# Reshaping a minibinder for a bacterial core-binding domain protein

A phenylalanine sits on a helix of our target, an aromatic ring in a neighbourhood rich in lysine and arginine. The target is a bacterial core-binding (CB) domain-containing protein, and our binder has 89 residues.

Target: MYKFYDEVQELIDELQQTYGIKKSSLVFYKGRINKFFNDYMSQEYKDKPLNAITYYDINTFINKLPFGDAEKLNHYNSLKRFFDYTYLKKLTPELMSQVTRPEYQRPPKKILSDEEYDKLRDFIVCRDNNIKERLILGLFLFTGLSRMYIGAIVNSQFIYDRGVYKLMILQEGEVVLPLKAELQLIVHEYINSLTDDDNLKKVVPYDQNYISTYIGRLTTQILGKKHNPTTLSSTFIRKALSNGNYVWEVSKLTLESIVTIEKHVINSEDIFNRQTSILNRF

Starting binder: DDIFDYAEYLLNDKGYSFFDAMSEVRDALAKNRPDINVDELFGGYYDMDDADDAYDFLDDLMDSKDELLRKIAKAFLKGLDKEVKDDDQ

Here is the predicted structure of the unmutated complex.
């Protein structure tokens, strides 16, 4: 066991508290940091104090990982956050500028084709179709919110204000979001069908693992091809960005980090052509 | 399958976290199924910063043509859902 493992755990807890890291993110972040200390330091240098760790130790660990560059990059990013923090705390020298960042470009997120989007939109807006199916698909396709937010919505979170419905999201403080016109009609119809007893009932009455099954079944029935919930949300984000909206605007609308929204940006143009276009627009 | 039983053992009986169980199952697959490109499977899809990334990864794994991988994904979806619910309480 690494001699200073308990001190590492205290530093991870401090870092989490200092930067407000989500608990769900902490599981992955902490797991990758601890792999360095459990698998490398414990085996090679169990008595080496924290301040004696070198950039070579970190490079060697990353290079020895039995994974491709994508997972090596994930470990690099987790270790960078940790050792930048220990540098800030004056517990280590600055290490990460000397560590080789794995080269990996993540593929674009999967999205619906334009035909698939149109078919789903037509299903969602057709009053003859089941209201619950329309609402749930519409929440994923027309908000860009992740399954974590959508799966937690209760009926009373649809707030009627000055003639329109808005959606209050509670997980990130009390954030109030506008709704697309297609959703306004569905939410009006849905809420009007409810009784006062229904206010605290969930809109999506499934846990997270069954949401995938539900969306997959519906997309298979409507499109002939299975899609997951994230494909629907990603389609919204991609369409918002393609319409010329800024990353930070889409970030605020979807409650995703700027880093997450940037994963949807596609560089489809030559950099020279892009720069020329910018210069010609004004 | 032995690797699927191992995944369920780690998640349900040993109480491993989602990440620790996934790490052990990745290692077991690399060792016992060299026909599977573990690097592409586990590291090529997502930056797993939080539960949404993990759900996306597992949803994609549920689409695998390999029955073992689909069974493993289902076990991890269940384990992830449990861990997310425990954090909410």
């Amino acid at each position: 066991m690494y001699k200073f493992y308990d001190e590492v755990q205290e530093l991870i807890d401090e870092l989490q508290q200092t930067y407000g890291i989500k608990k769900s993110s902490l599981v992955f972040y902490k797991g990758r940091i601890n792999k360095f200390f459990n698998d490398y330091m414990s085996q090679e240098y169990k008595d080496k104090p924290l301040n004696a760790i070198t950039y070579y130790d970190i490079n060697t660990f990353i290079n020895k990982l039995p994974f491709g560059d994508a997972e090596k990059l994930n470990h690099y990013n987790s270790l960078k956050r940790f050792f930048d923090y220990t540098y800030l705390k004056k517990l280590t020298p600055e290490l990460m500028s000397q560590v080789t960042r794995p080269e990996y470009q993540r593929p674009p997120k999967k999205i619906l084709s334009d035909e698939e989007y149109d078919k789903l939109r037509d299903f969602i807006v057709c009053r003859d179709n089941n209201i619950k199916e329309r609402l749930i698909l519409g929440l994923f396709l027309f908000t860009g919110l992740s399954r974590m937010y959508i799966g937690a919505i209760v009926n009373s979170q649809f707030i009627y204000d000055r003639g329109v419905y808005k959606l209050m999201i509670l997980q990130e403080g009390e954030v109030v979001l506008p709704l697309k016109a297609e959703l306004q009609l569905i939410v009006h119809e849905y809420i009007n069908s409810l009784t006062d007893d229904d206010n605290l009932k969930k809109v999506v009455p499934y846990d997270q693992n069954y949401i995938s099954t539900y969306i997959g079944r519906l997309t298979t029935q409507i499109l002939g091809k299975k899609h997951n919930p994230t494909t629907l949300s990603s389609t919204f984000i991609r369409k918002a960005l393609s319409n010329g909206n800024y990353v930070w605007e889409v970030s605020k609308l979807t409650l995703e980090s700027i880093v997450t929204i940037e994963k949807h940006v596609i560089n489809s143009e030559d950099i020279f052509n892009r720069q020329t276009s910018i210069l010609n627009r004004f | 399958d032995d690797i699927f039983d191992y995944a369920e053992y780690l998640l349900n009986d040993k109480g491993y976290s989602f990440f620790d169980a996934m790490s052990e199952v990745r290692d077991a697959l690399a060792k016992n199924r060299p026909d599977i490109n573990v690097d592409e499977l586990f590291g090529g899809y997502y930056d797993m910063d939080d539960a949404d990334d993990a759900y996306d990864f597992l949803d994609d794994l549920m689409d695998s043509k390999d029955e073992l991988l689909r069974k493993i994904a289902k076990a991890f979806l269940k384990g992830l859902d449990k861990e997310v619910k425990d954090d909410d309480q």

Nothing here is measured in a lab: every structure and every verdict is a computed prediction. Each candidate alters the current lead, initially the starting binder, and changed residues always belong to the binder.

## M48→L, D49→F and D81→K

M48 rests on target F28 and hydrogen-bonds to target R32 through its backbone. D49's backbone bonds to target S25, while D81 sits by target Q208 and the like-charged D207.

The short version: likely worse binding. This candidate cannot be placed reliably on the target, so contacts offer no explanation. We keep the starting binder.

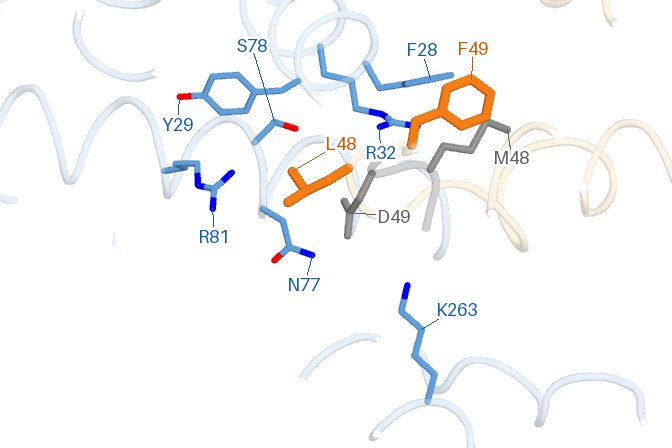
M48→L and D49→F are laid onto the earlier pose near target F28 and R32, with old side chains gray, new ones orange and target residues blue. Throughout, dashed lines are the polar contacts of just the one model drawn; the text goes by what most predictions agree on, which may be fewer bonds.

## D49→G and D59→S

D49 has its backbone bond to target S25. D59 forms a salt bridge with target R147 and also contacts S212 and N228.

Against the current lead, predicted binding is judged equivalent, and the lead stays. G49 only grazes target S25, but S59 hydrogen-bonds to target K226 and N228, perhaps compensating for the lost contacts.

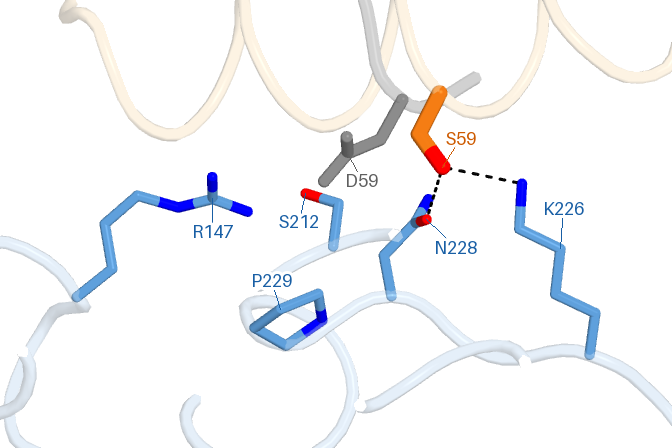
D59→S is shown with target R147, S212, K226 and N228.

## F19→W, D47→Q and D52→N

F19 lies against target G31 and R32, D47 contacts target R106 and K263, and D52 sits near the target's acidic E256.

This candidate will presumably bind on par with the current lead, which we retain. W19 adds a hydrogen bond to target G31 and reaches E71 and H75. N52 removes a repulsion, but Q47 gives up the salt bridge to target K263. Gains and losses may cancel.

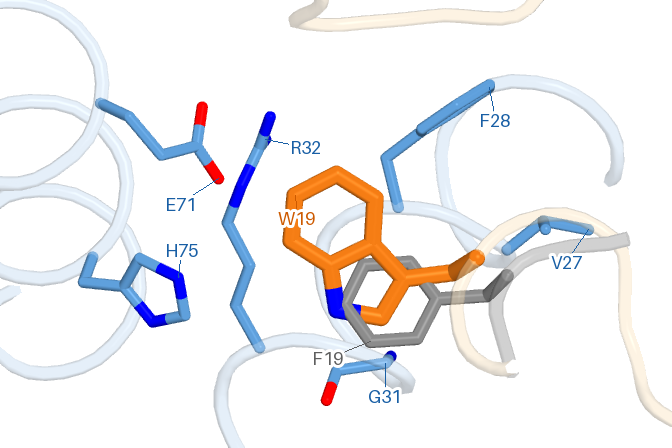
F19→W appears beside target G31, R32, E71 and H75.

## L77→K and D87→S

In helix 5, L77 and D87 merely brush target N209 and K23, respectively.

Per the model, binding moves neither up nor down, so neither change is kept. K77 now leans on target N209, while S87 stays loosely engaged. These peripheral contacts seem to count for little.

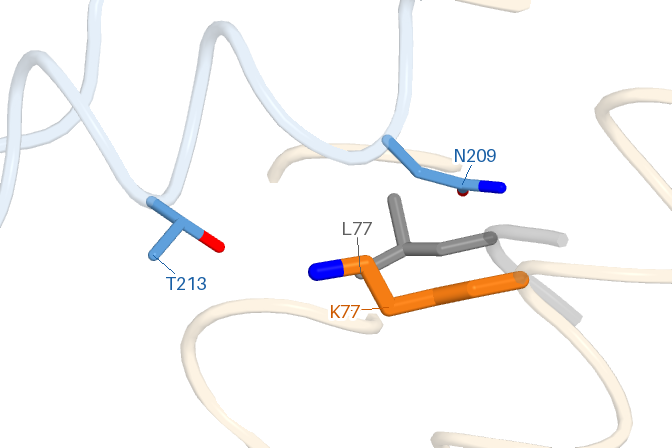
L77→K is drawn with target N209 and T213.

## Y46→S, D52→E and L77→G

Y46's backbone bonds to target N74 and R106. D52, in helix 4, faces target E256, and L77 skims target N209.

Here's the takeaway: predicted binding improves, and this becomes the current lead. S46 and G77 make only glancing contact, but E52 settles against target S146, R147 and T230, hydrogen-bonding to the last two. Its extra methylene plausibly carries the carboxylate from a repulsive spot to hydrogen-bond donors, though three simultaneous changes leave the credit uncertain.

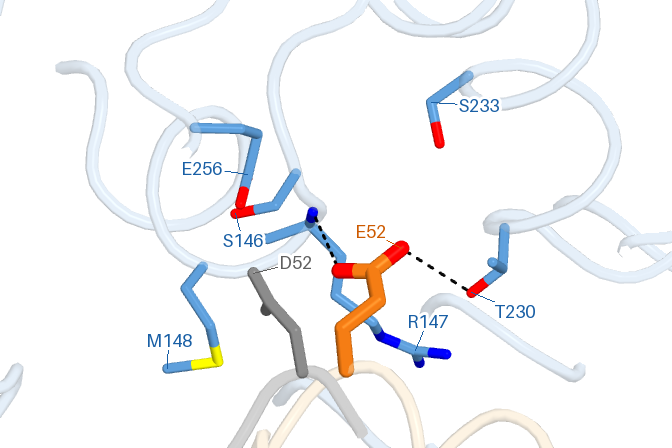
D52→E is shown among target S146, R147, T230 and E256.

## D49→N

In this lead, loop residue D49 only grazes target S24, S25, F28 and Y29.

We'd expect binding on par with the current lead's, and we keep D49. Asparagine also makes only faint contacts, suggesting that the charge here is dispensable in this setting.

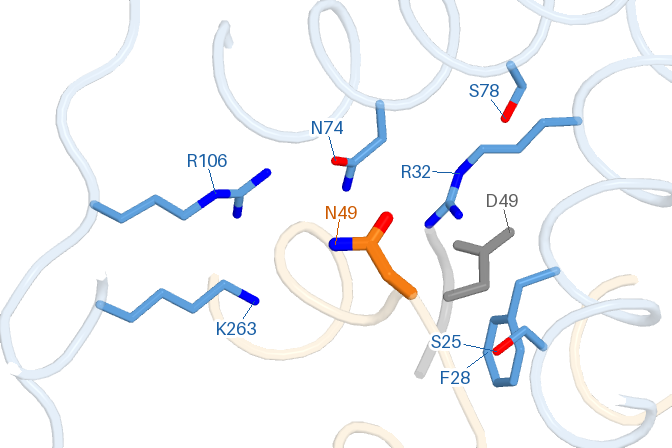
D49→N appears with target S25, F28, R32, N74 and R106.

## F19→Y, M48→A and D50→N

F19, in helix 2, touches target G31, R32 and K35. In the loop, M48 now lacks a consistent partner, and D50 lies near target E256.

The short version: likely better binding, and all three changes carry forward. Y19 keeps its ring against target G31 and R32 and adds hydrogen bonds to E71 and H75. A48's backbone bonds to target R32, and neutral N50 rests on target S25. The added hydroxyl and the relieved repulsion could both contribute.

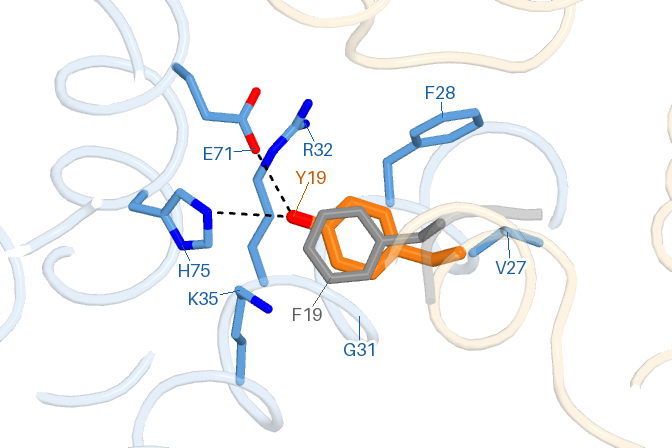
F19→Y is drawn beside target G31, R32, E71 and H75.

## G43→K

G43, in helix 3, has no lasting contact with the target.

Against the current lead, modelled binding is judged worse, and we set this candidate aside. K43 finds no partner either. Elsewhere, Y19 loses its bond to target E71, and E52 its salt bridge to target R147, although other contacts form. The effect appears indirect.

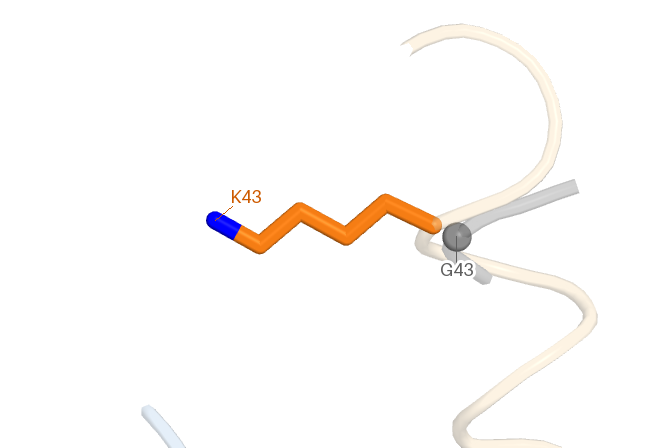
G43→K is shown with no target residue close enough to draw.

## E52→D and D60→P

E52 engages target S146, R147 and T230. Further along helix 4, D60 pairs with target K110 and hydrogen-bonds to target N228.

This candidate will presumably bind far more weakly than the current lead, which stands. D52 is back beside target E256, and P60 loses both partners. The shorter acid probably cannot reach, and proline may distort the helix. We cannot separate the two costs.

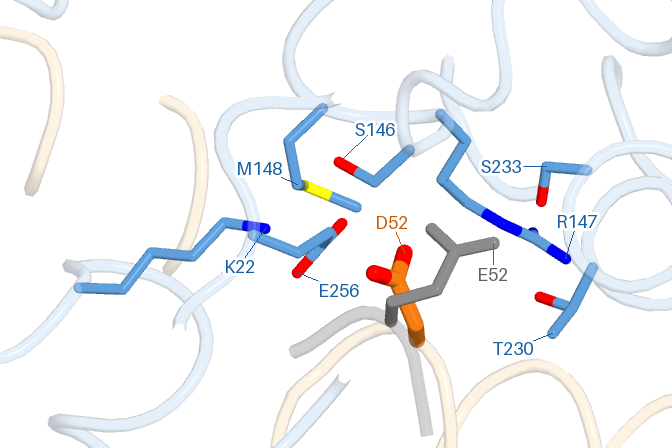
E52→D appears among target S146, R147, T230 and E256.

## D39→R and G43→K

In the binder's helix 3, D39 just brushes target P66, and G43 has no regular partner.

Per the model, binding moves upward, and both changes enter the current lead. R39 only skims target P66, F67 and G68, and K43 remains unengaged. Meanwhile, Y19 gains target F28 but loses E71, which pairs with binder R26. Since G43→K alone fares worse, D39→R appears responsible in this pairing, though its own contacts don't explain why.

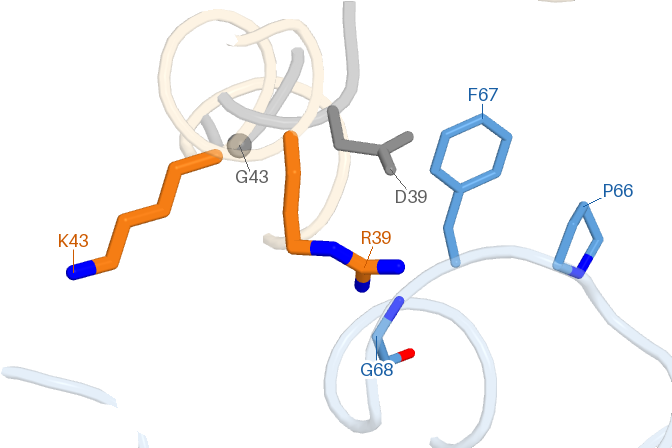
D39→R and G43→K are shown with target P66, F67 and G68.

## R26→F, D56→I and V84→Y

R26 lies on target F67 and pairs with target E71. D56 hydrogen-bonds to target T230, and V84 touches target M148.

Here's the takeaway: predicted binding deteriorates sharply, so the lead is unchanged. F26 hardly reaches target F67, I56 meets target N228 and T230 without hydrogen bonds, and Y84 shifts to target S24. Stripping out polar partners may be costly, as may the extra bulk at 84.

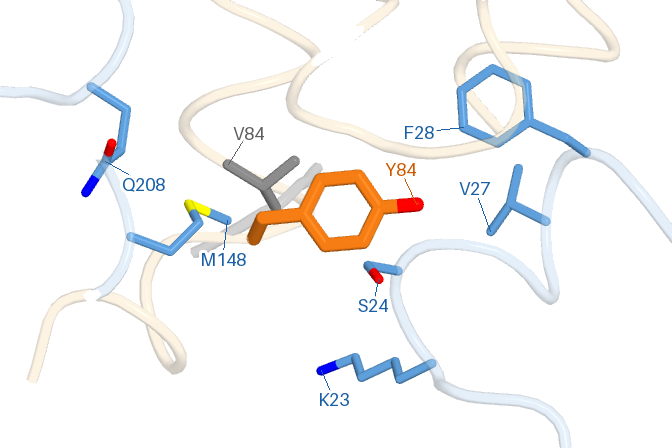
V84→Y is drawn with target S24, V27 and M148.

## Y19→L, D47→S and D56→Y

Y19 covers target F28, G31 and R32 and bonds to H75. D47 hydrogen-bonds to target Y104 and R106, and D56 to target T230.

We'd expect binding to be far weaker than the current lead's, and we discard these changes. L19 loses target R32 and H75, S47 loses target Y104, and Y56 touches target T230 without bonding. Again a large drop accompanies the loss of D56, which is suggestive but does not isolate it.

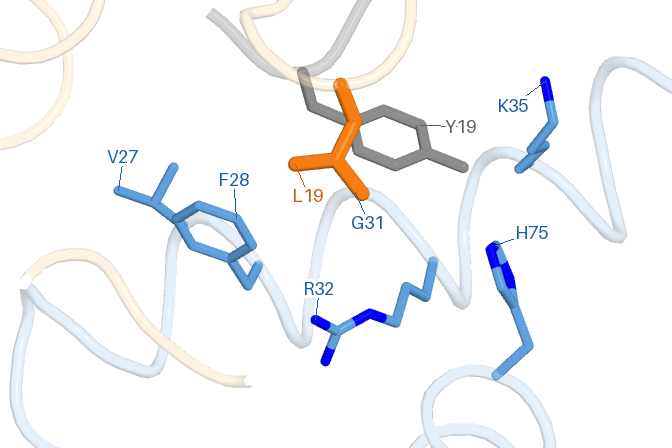
Y19→L appears beside target F28, G31, R32 and H75.

## A51→I

At the start of helix 4, A51 sits against target S24, their backbones hydrogen-bonded.

The short version: likely better binding, giving us a new current lead. I51 preserves that bond and also reaches target M148, while E52 trades its hydrogen bond with target T230 for one with S24. This change stands alone, so it earns the credit. The branched hydrophobic side chain probably fills space that alanine leaves empty.

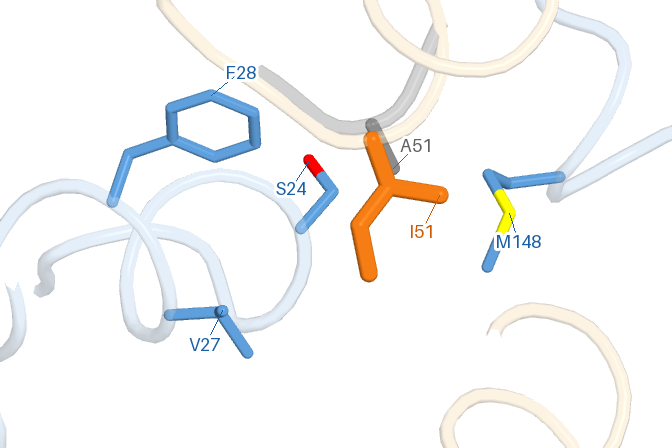
A51→I is shown among target S24, V27, F28 and M148.

## D47→L, A48→I and D87→Q

D47 pairs with target R106, A48 rests on target F28, and both backbones bond to target N74. D87's backbone bonds to target K23.

Against the current lead, computed binding is judged worse, and nothing carries forward. L47 lies along target Y104, R106 and P107, I48 retains target F28, and Q87 touches target K23. That packing apparently fails to repay the lost salt bridge and backbone bonds.

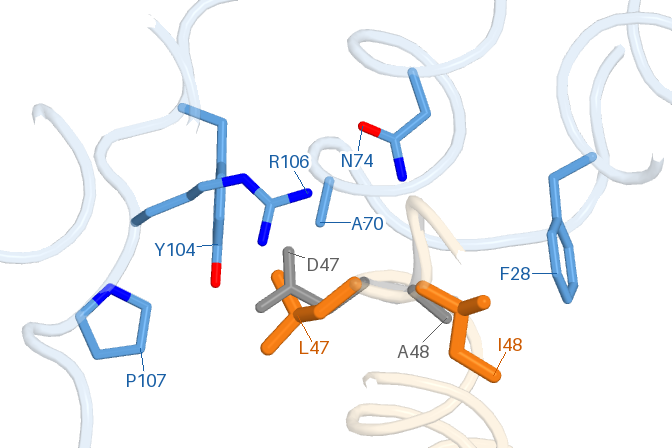
D47→L and A48→I are drawn with target F28, N74, Y104 and R106.

## D49→E, I51→M and G77→K

D49 now pairs with target R32, I51 spans target S24 and M148, and G77 grazes target N209.

Per the model, binding moves steeply downward, so the lead stays. E49 switches to target R106 and K263, M51 exchanges target M148 for V27, and K77 bonds to target N209. New contacts need not mean a better fit: these may pull the loop and helix 4 out of position.

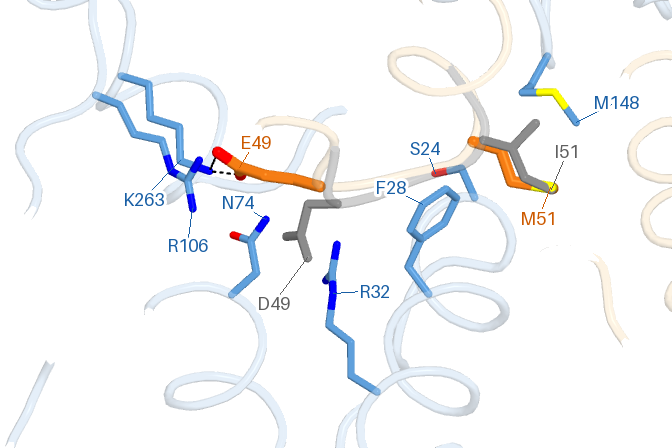
D49→E and I51→M appear with target S24, R32, R106, M148 and K263.

## R26→K and N50→D

R26 contacts target F67 and E71, while N50 nestles against target S24 and S25.

This candidate will presumably bind far more weakly than the current lead, and we drop it. K26 keeps both partners, whereas D50 largely lets go of the serines. Suspicion falls on the restored charge at 50, although lysine may also be an imperfect substitute for arginine.

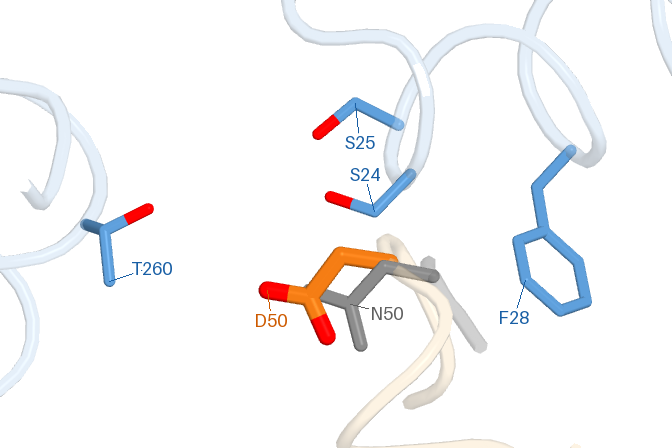
N50→D is shown with target S24, S25, F28 and T260.

## What this target wants

The best design is the A51→I candidate, which also carries F19→Y, D39→R, G43→K, Y46→S, M48→A, D50→N, D52→E and L77→G. It is predicted to bind far better than the start, with a confidently modelled interface.

Final binder: DDIFDYAEYLLNDKGYSFYDAMSEVRDALAKNRPDINVRELFKGYSDADNIEDAYDFLDDLMDSKDELLRKIAKAFGKGLDKEVKDDDQ

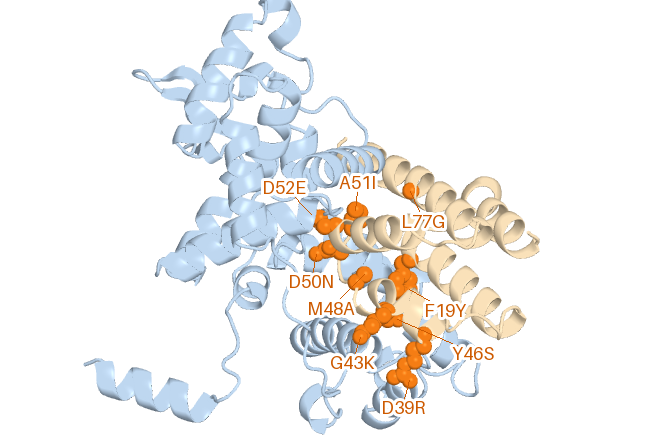
The whole final complex shows the target in pale blue and the binder in pale orange, with side chains that differ from the start as orange spheres.

The predictions favor a compact hydrophobic centre. Binder F18, Y19, A48 and A54 surround target F28, while I51 and V84 meet target M148. Isoleucine at 51 has the cleanest support, and tyrosine at 19 offers both a ring and a hydrogen bond to target H75.

Around that centre, they favor well-placed polar groups: glutamate at 52 reaching target S146 and R147, aspartate at 56 for target N228 and T230, and neutral asparagine at 50. Salt bridges join binder R26, D47 and D49 to target E71, R106 and R32, respectively, and binder D59 and D63 to target K226.

They disfavor K43 without R39. Less certainly, because the changes come in groups, they also disfavor aspartate at 50 or 52, proline within helix 4, leucine at 19, methionine at 51, and hydrophobic replacements for the charged residues at 26, 47 and 56.